# Editing a minibinder against an ABM domain-containing protein

Our target is an ABM domain-containing protein from a Marinimicrobia bacterium.

Here is its sequence: MSCIVIADFFVKPGGSEEFMEWANNDIFPGTRDYEGNVSIEAYVNQDDENQITFYEEWESRKHHEVYLEFRGTDGTMDYIEKMSENPPNIRYFDK

And here is the starting minibinder: SKKRRQLSEAEEAAALAEMKRMIEEYGKNGGDAEELVKKILEKHPDVSNLDVPLAFVLQRDKLSPAQAAEVKKALKKVLKARDQ

Modelled complex:
């Protein structure tokens, strides 16, 4: 059963353009090649330019959890912490 | 606040594995969620503020709903204070 993942990021003022470039150029190619990824895209909130949302589809929640464990080991969490005003929020939904 | 050392991939993987074990133990035995988060950070002082919530996401099926709620509150409180 496929799974929708919505991850909300709260980027420090002035950092959203860099964060979007990093996501699209440095992260998402690897995400799209990772086992179980169906799609991933990032969007800037029109009402709060510092809020960025990743909208993702995965073959299962477990596939996303395995992917997250990988990202927990490659420095991605340190980068996100540095760029963020507040911790991200992750939600999982049935498709 | 104090700058944390950047961990290698192997160090990150080892820290994450141990945090997952500590969370599983909490799920089995109960206890104070705030003390758990503080103990994790004492043992792993260089992990990012996102590594601890990640470990809880990975262990979600080891916690009761009440434990998960207590952990969510503890994470917000302890991690906000960590680098101030």
């Amino acid at each position: 059963m496929s799974c929708i993942v919505i991850a909300d990021f709260f980027v420090k003022p002035g950092g959203s353009e860099e964060f979007m470039e990093w996501a699209n150029n440095d992260i998402f190619p690897g995400t799209r090649d990772y086992e179980g990824n169906v799609s991933i895209e990032a969007y800037v909130n029109q009402d709060d330019e510092n809020q960025i949302t990743f909208y993702e589809e995965w073959e299962s929640r477990k596939h996303h959890e395995v992917y997250l464990e990988f990202r927990g080991t490659d420095g991605t969490m340190d980068y996100i912490e540095k760029m963020s005003e507040n911790p991200p929020n992750i939600r999982y939904f049935d498709k | 606040s104090k700058k944390r050392r950047q961990l290698s991939e192997a160090e990150e993987a080892a820290a994450l594995a141990e945090m997952k074990r500590m969370i599983e133990e909490y799920g089995k035995n109960g206890g104070d969620a705030e003390e758990l988060v503080k103990k994790i950070l004492e043992k792993h002082p260089d992990v990012s503020n996102l590594d601890v919530p990640l470990a809880f996401v990975l262990q979600r099926d080891k916690l009761s709903p009440a434990q998960a709620a207590e952990v969510k509150k503890a994470l917000k409180k302890v991690l906000k204070a960590r680098d101030q």

Every structure and binding effect we discuss is a computational prediction, not a measurement.

## 1. Glutamate 9 to lysine, aspartate 51 to leucine

Our first candidate changes the binder's glutamate 9 to lysine and aspartate 51 to leucine, and its predicted binding is stronger than the starting design's. Lys9, in helix 1, rests against target Thr73, which the glutamate only grazed. In helix 3, an acid near target Asp78 gives way to a leucine lying against target Gly72, and binder Val57 picks up target Leu68 and Tyr92.

Less repulsion and better packing plausibly help, though we cannot credit either edit alone. Both enter the parent sequence, the best design so far, on which each new candidate is built.

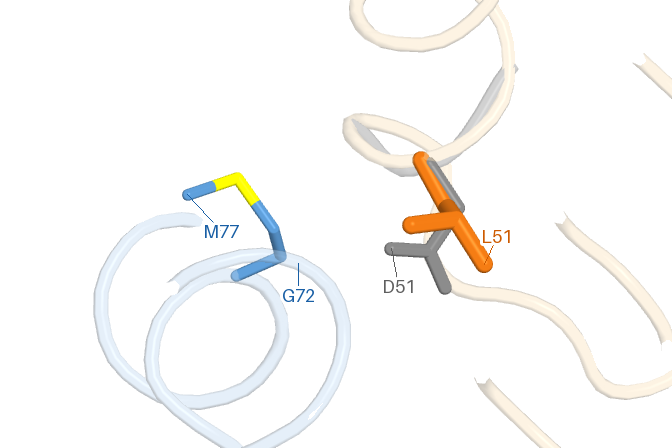
Aspartate 51 to leucine, with the old side chain gray, the new one orange, and target Gly72 and Met77 blue. The close-ups each come from a single predicted structure, whose polar contacts are dashed; the text goes by what most predictions agree on, which may be fewer bonds.

## 2. Lysine 20 to methionine

The expected effect of lysine 20 to methionine is that binding gets much weaker. Lys20 reaches from helix 1 to form a salt bridge with target Glu69. Methionine has similar length but no charge, which may be why no reliable binding arrangement emerges.

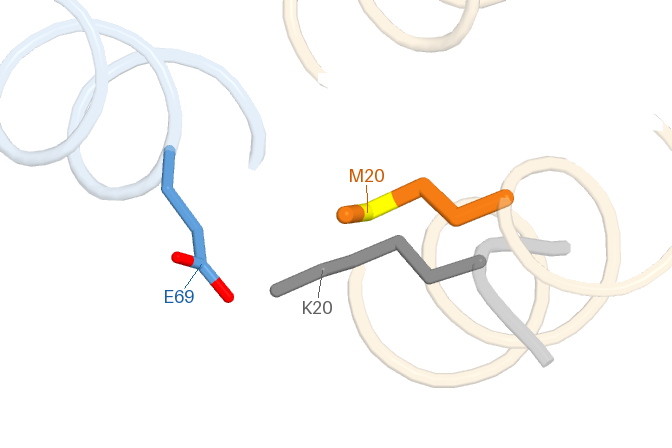
Lysine 20 to methionine, beside target Glu69.

## 3. Leucine 58 to methionine

Modelling suggests that leucine 58 to methionine leaves affinity far lower than before. Leu58, in helix 3, lies against target Glu65 and Glu69, while the candidate cannot be placed with confidence. Both side chains are hydrophobic, so leucine's branched shape may matter.

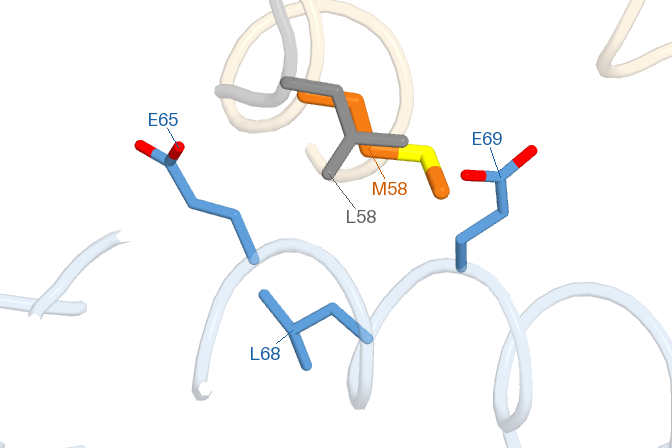
Leucine 58 to methionine, with target Glu65, Leu68 and Glu69.

## 4. Leucine 58 to lysine

If we change leucine 58 to lysine, engagement with the target will likely be severely impaired. You might expect target Glu65 and Glu69 to welcome a positive charge, yet no convincing complex appears. Perhaps this spot needs compact packing against the glutamates' carbon stems, which flexible lysine and methionine supply poorly.

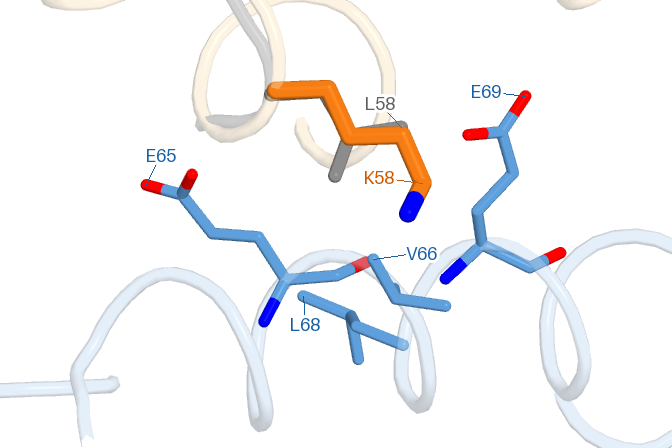
Leucine 58 to lysine, laid onto the parent's pose, with target Glu65, Val66, Leu68 and Glu69.

## 5. Serine 48 to tyrosine

We assess serine 48 to tyrosine, and the binder is predicted to underperform the parent sequence. This loop serine touches target Met77 and hydrogen-bonds to target Glu81. Tyrosine instead bonds to the target's Gly72 backbone and leans on its Met77 and Asp78.

The neighbours shift too. Binder Asn49 loses a hydrogen bond to target Glu81, while binder Leu50 gains a backbone bond to it but leaves target Met77. The ring seems to cost the loop more than it adds.

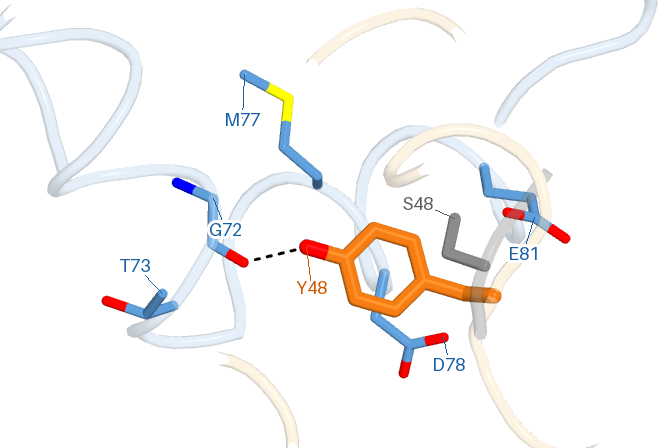
Serine 48 to tyrosine, among target Gly72, Met77, Asp78 and Glu81.

## 6. Arginine 4 to glutamine

For arginine 4 to glutamine, the outcome is a binder likely much looser than the parent sequence. Arg4, in the opening loop, makes a salt bridge with target Glu81. Neutral glutamine cannot supply that charge pairing, and the binder's position becomes uncertain.

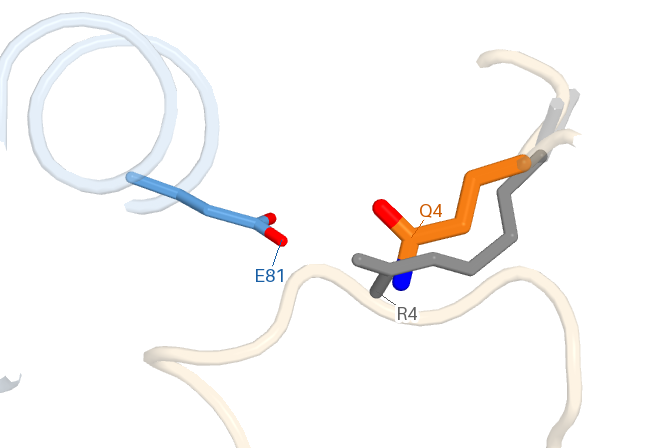
Arginine 4 to glutamine, with target Glu81.

## 7. Leucine 50 to asparagine

Next comes leucine 50 to asparagine, whose computed binding is far weaker than the parent's. Leu50, in helix 3, nestles among target Met77, Ile80, Glu81, Pro87 and Pro88. A small polar amide presumably suits this largely hydrophobic patch badly, and we get no dependable structure of the complex.

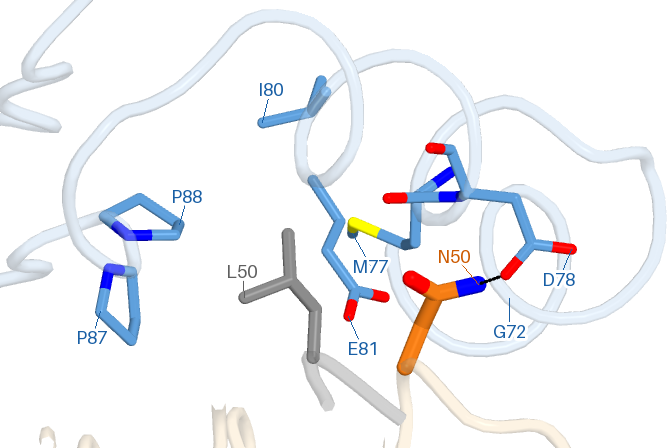
Leucine 50 to asparagine, with target Met77, Ile80, Glu81, Pro87 and Pro88.

## 8. Leucine 50 to methionine

With leucine 50 to methionine, binding is predicted to get weaker. Methionine touches the same target residues as leucine, so the contacts do not explain the loss. It does fare better than asparagine, consistent with a preference for hydrophobic side chains here.

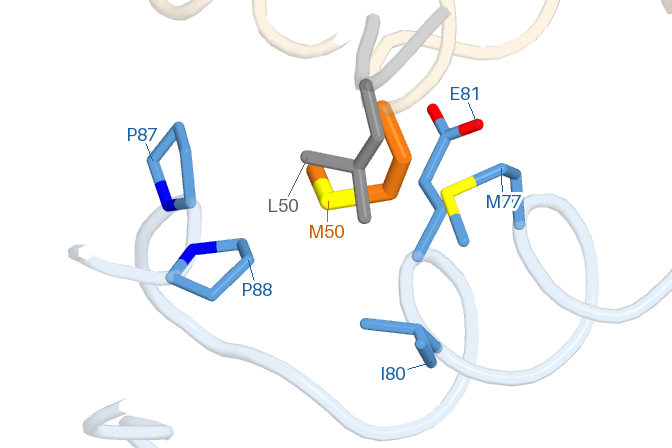
Leucine 50 to methionine, among target Met77, Ile80, Glu81, Pro87 and Pro88.

## 9. Arginine 4 to tyrosine

The prediction suggests that arginine 4 to tyrosine leaves affinity much lower. The candidate has no clear placement on the target. Like glutamine, tyrosine can hydrogen-bond but cannot form the salt bridge to target Glu81, which points to charge as the missing ingredient.

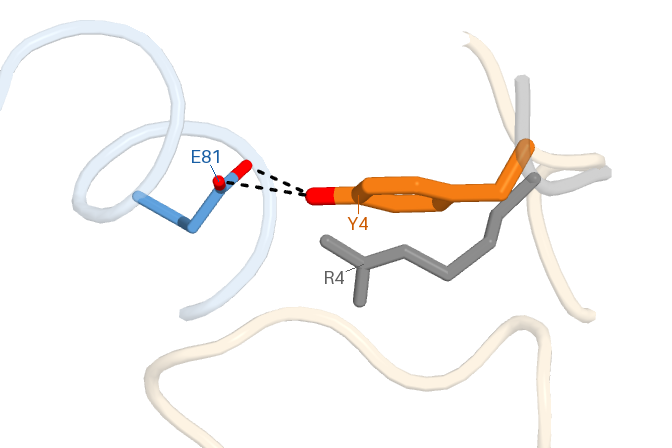
Arginine 4 to tyrosine, with target Glu81.

## 10. Serine 48 to threonine

If we take serine 48 to threonine, engagement will likely be greatly impaired. Threonine keeps a hydroxyl like the one serine offers target Glu81, yet no trustworthy pose results. Together with tyrosine, this suggests that the loop accommodates extra bulk poorly, especially branching close to the backbone.

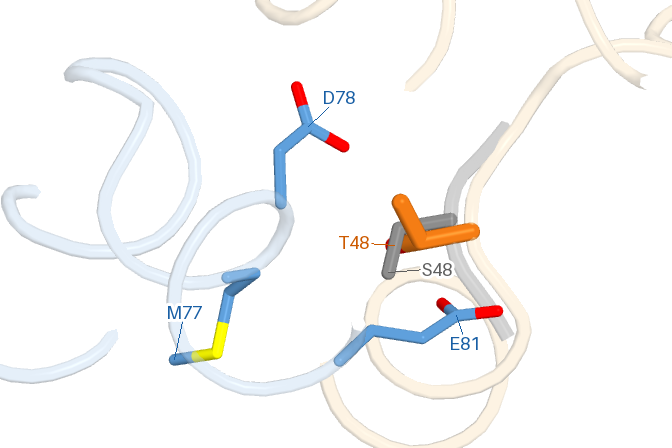
Serine 48 to threonine, with target Met77, Asp78 and Glu81.

## 11. Alanine 13 to tyrosine, lysine 20 to aspartate

We assess alanine 13 to tyrosine with lysine 20 to aspartate, and predicted binding falls far below the parent's. In helix 1, Ala13 just brushes target Thr73, and Lys20 pairs with target Glu69. The ring could crowd the former and the acid repel the latter, but with two edits and an uncertain complex, we cannot apportion the loss.

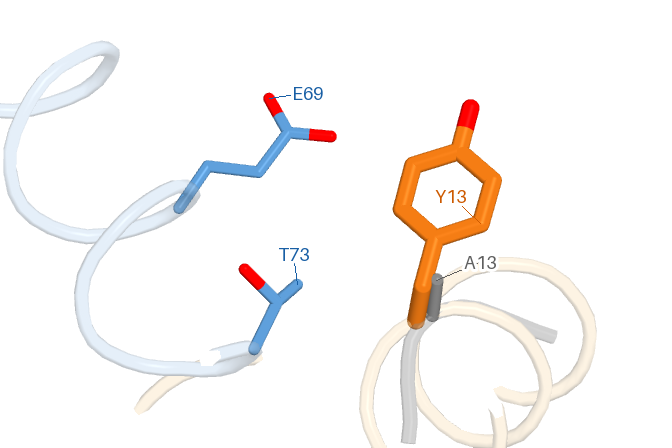
Alanine 13 to tyrosine, with target Glu69 and Thr73.

## 12. Leucine 54 to glutamine

For leucine 54 to glutamine, the result is a likely far looser binder. Leu54, in helix 3, sits against target Leu68 and Met77. These hydrophobic side chains probably offer an amide little in return for shedding water, and the candidate finds no well-defined seat.

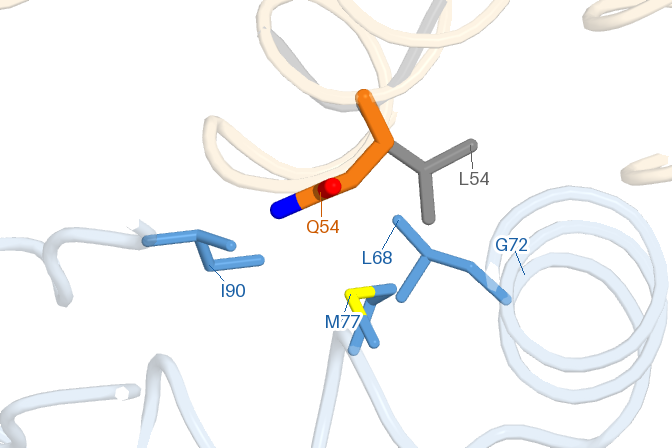
Leucine 54 to glutamine, laid onto the parent's pose, with target Leu68, Gly72, Met77 and Ile90.

## 13. Glutamine 6 to phenylalanine, leucine 58 to methionine

This candidate combines glutamine 6 to phenylalanine with leucine 58 to methionine, and its modelled binding is far weaker than the parent's. Loop residue Gln6 only skims target Asp78, while Leu58 rests on target Glu65 and Glu69. We have no reliable new contacts to inspect, but the methionine fares badly alone, and phenylalanine evidently does not rescue it.

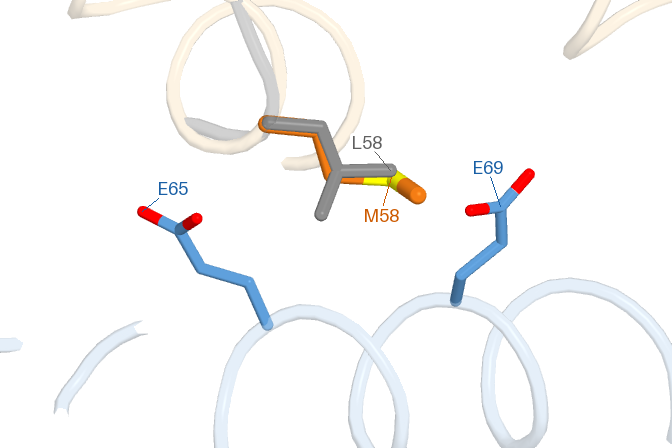
Leucine 58 to methionine, laid onto the parent's pose, with target Glu65 and Glu69.

## 14. Glutamate 12 to isoleucine

The expected effect of glutamate 12 to isoleucine is that binding gets stronger. Glu12, in helix 1, touches target Thr73 but holds a negative charge near target Asp78. Isoleucine keeps the packing and drops the charge, which apparently outweighs binder Val57 losing contact with target Leu68. We carry this edit forward.

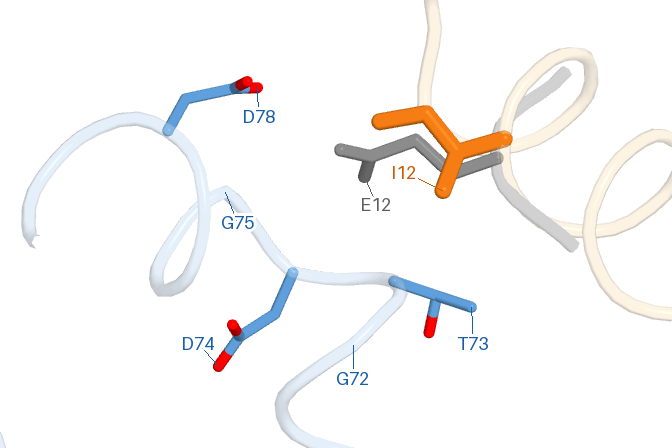
Glutamate 12 to isoleucine, with target Thr73, Asp74, Gly75 and Asp78.

## 15. Leucine 51 to threonine, arginine 60 to valine

Modelling suggests that leucine 51 to threonine with arginine 60 to valine lowers affinity. Both sit in helix 3. Thr51 gives up the packing against target Gly72 and merely grazes target Met77. Val60 removes a positive charge near target Arg61, but hardly reaches that residue, where arginine lay against it. Lost packing may outweigh the relief, though neither edit is isolated.

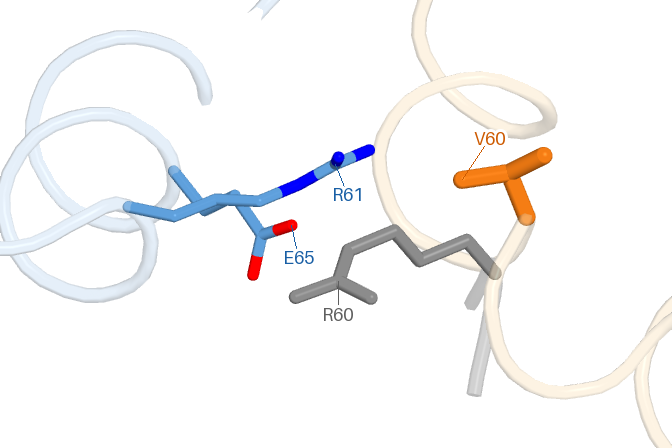
Arginine 60 to valine, with target Arg61 and Glu65.

## 16. Leucine 50 to valine, leucine 58 to lysine

If the binder takes on leucine 50 to valine and leucine 58 to lysine, engagement will likely be sharply impaired. No credible complex emerges. Shorter valine may underfill the patch around target Ile80, but the lysine, replacing leucine beside target Glu65 and Glu69, is damaging enough alone that we cannot judge valine.

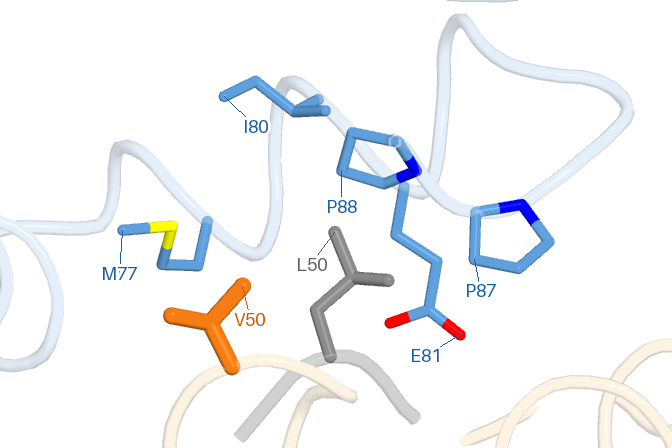
Leucine 50 to valine, with target Met77, Ile80, Glu81, Pro87 and Pro88.

## 17. Proline 65 to lysine

We assess proline 65 to lysine, and the binder is predicted to outperform the parent sequence. Neither residue, in helix 4, makes lasting contact with the target, although binder Val57 regains target Leu68. Direct contacts give no explanation; a subtle helix shift or distant attraction to the acidic target is possible. Lys65 joins the parent sequence.

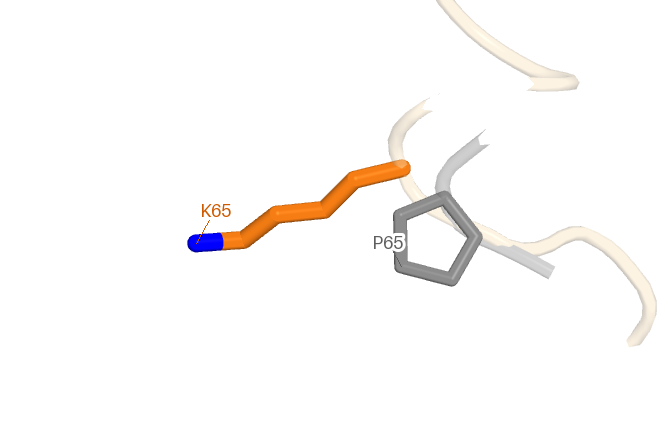
Proline 65 to lysine, with no target residue near enough to draw.

## 18. Isoleucine 12 to arginine

For isoleucine 12 to arginine, the outcome is a binder likely tighter than the parent sequence. Isoleucine simply rests on target Thr73. Arginine keeps that contact, hydrogen-bonds to the same residue's backbone, touches target Gly75 and forms a salt bridge with target Asp78. Binder Ser48 also gains contact with that aspartate and a hydrogen bond to the target's Met77 backbone.

Notice the progression from negative to neutral to positive, which suggests that charge matters here. We keep the arginine.

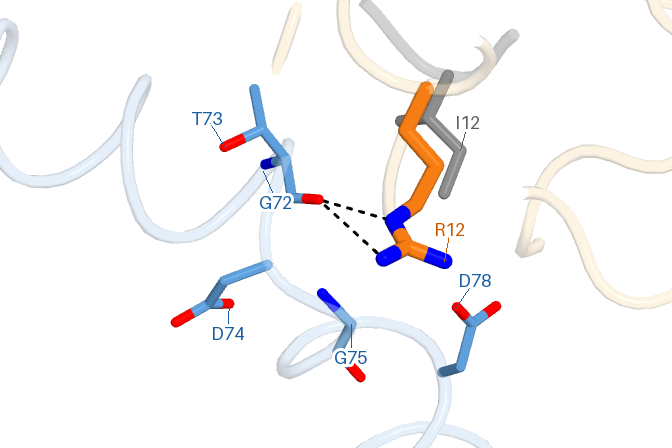
Isoleucine 12 to arginine, with target Thr73, Gly75 and Asp78.

## 19. Arginine 4 to glutamine

Here we assess arginine 4 to glutamine in the updated parent sequence, and predicted binding is weaker. The salt bridge to target Glu81 disappears, and glutamine finds no stable partner. Binder Leu51 gains target Met77, and binder Asp83 no longer sits near target Glu81, but these changes apparently cannot compensate. The penalty is milder than before, perhaps because the intervening edits support the interface.

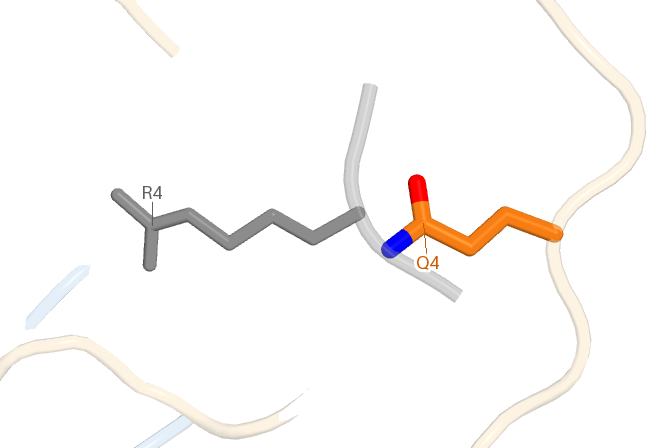
Arginine 4 to glutamine, with the old binder laid onto the new pose and no target residue near enough to draw.

## What this target wants from a binder

Our best design is candidate 18, predicted to bind far better than the start. Its net edits are glutamate 9 to lysine, glutamate 12 to arginine, aspartate 51 to leucine and proline 65 to lysine.

Here is its sequence: SKKRRQLSKAERAAALAEMKRMIEEYGKNGGDAEELVKKILEKHPDVSNLLVPLAFVLQRDKLSKAQAAEVKKALKKVLKARDQ

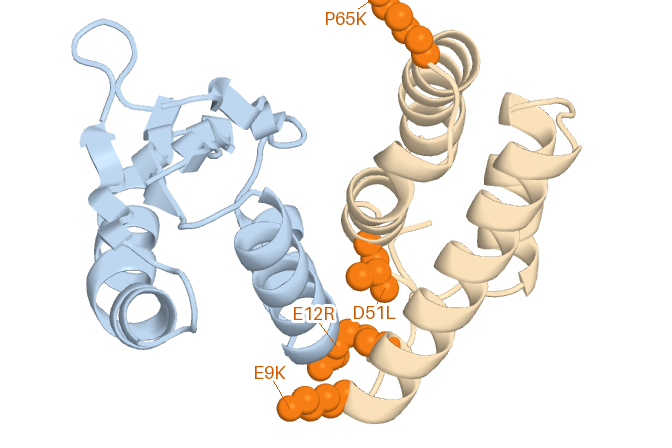
The final complex, with the target pale blue, the binder pale orange and side chains that differ from the start as orange spheres.

The predictions favor positive charges facing the target's acids: binder Arg4, Arg12 and Lys20 pair with target Glu81, Asp78 and Glu69, respectively. They also favor a hydrophobic face on the binder's helix 3, with Leu50 in the patch around target Ile80, Leu54 on target Leu68 and Met77, and Leu58 against target Glu65, Leu68 and Glu69. Binder Leu51 and Val57 extend that face. In the binder's loop, they favor a small serine at 48, which joins Asn49 in hydrogen-bonding to target Glu81.

What should we avoid? The predictions argue against acids near target Asp78, against neutralizing the salt bridges, and against enlarging binder residue 48. They disfavor polar replacements for the binder's leucines 50, 54 and 58, and at 50 and 58 even methionine falls short.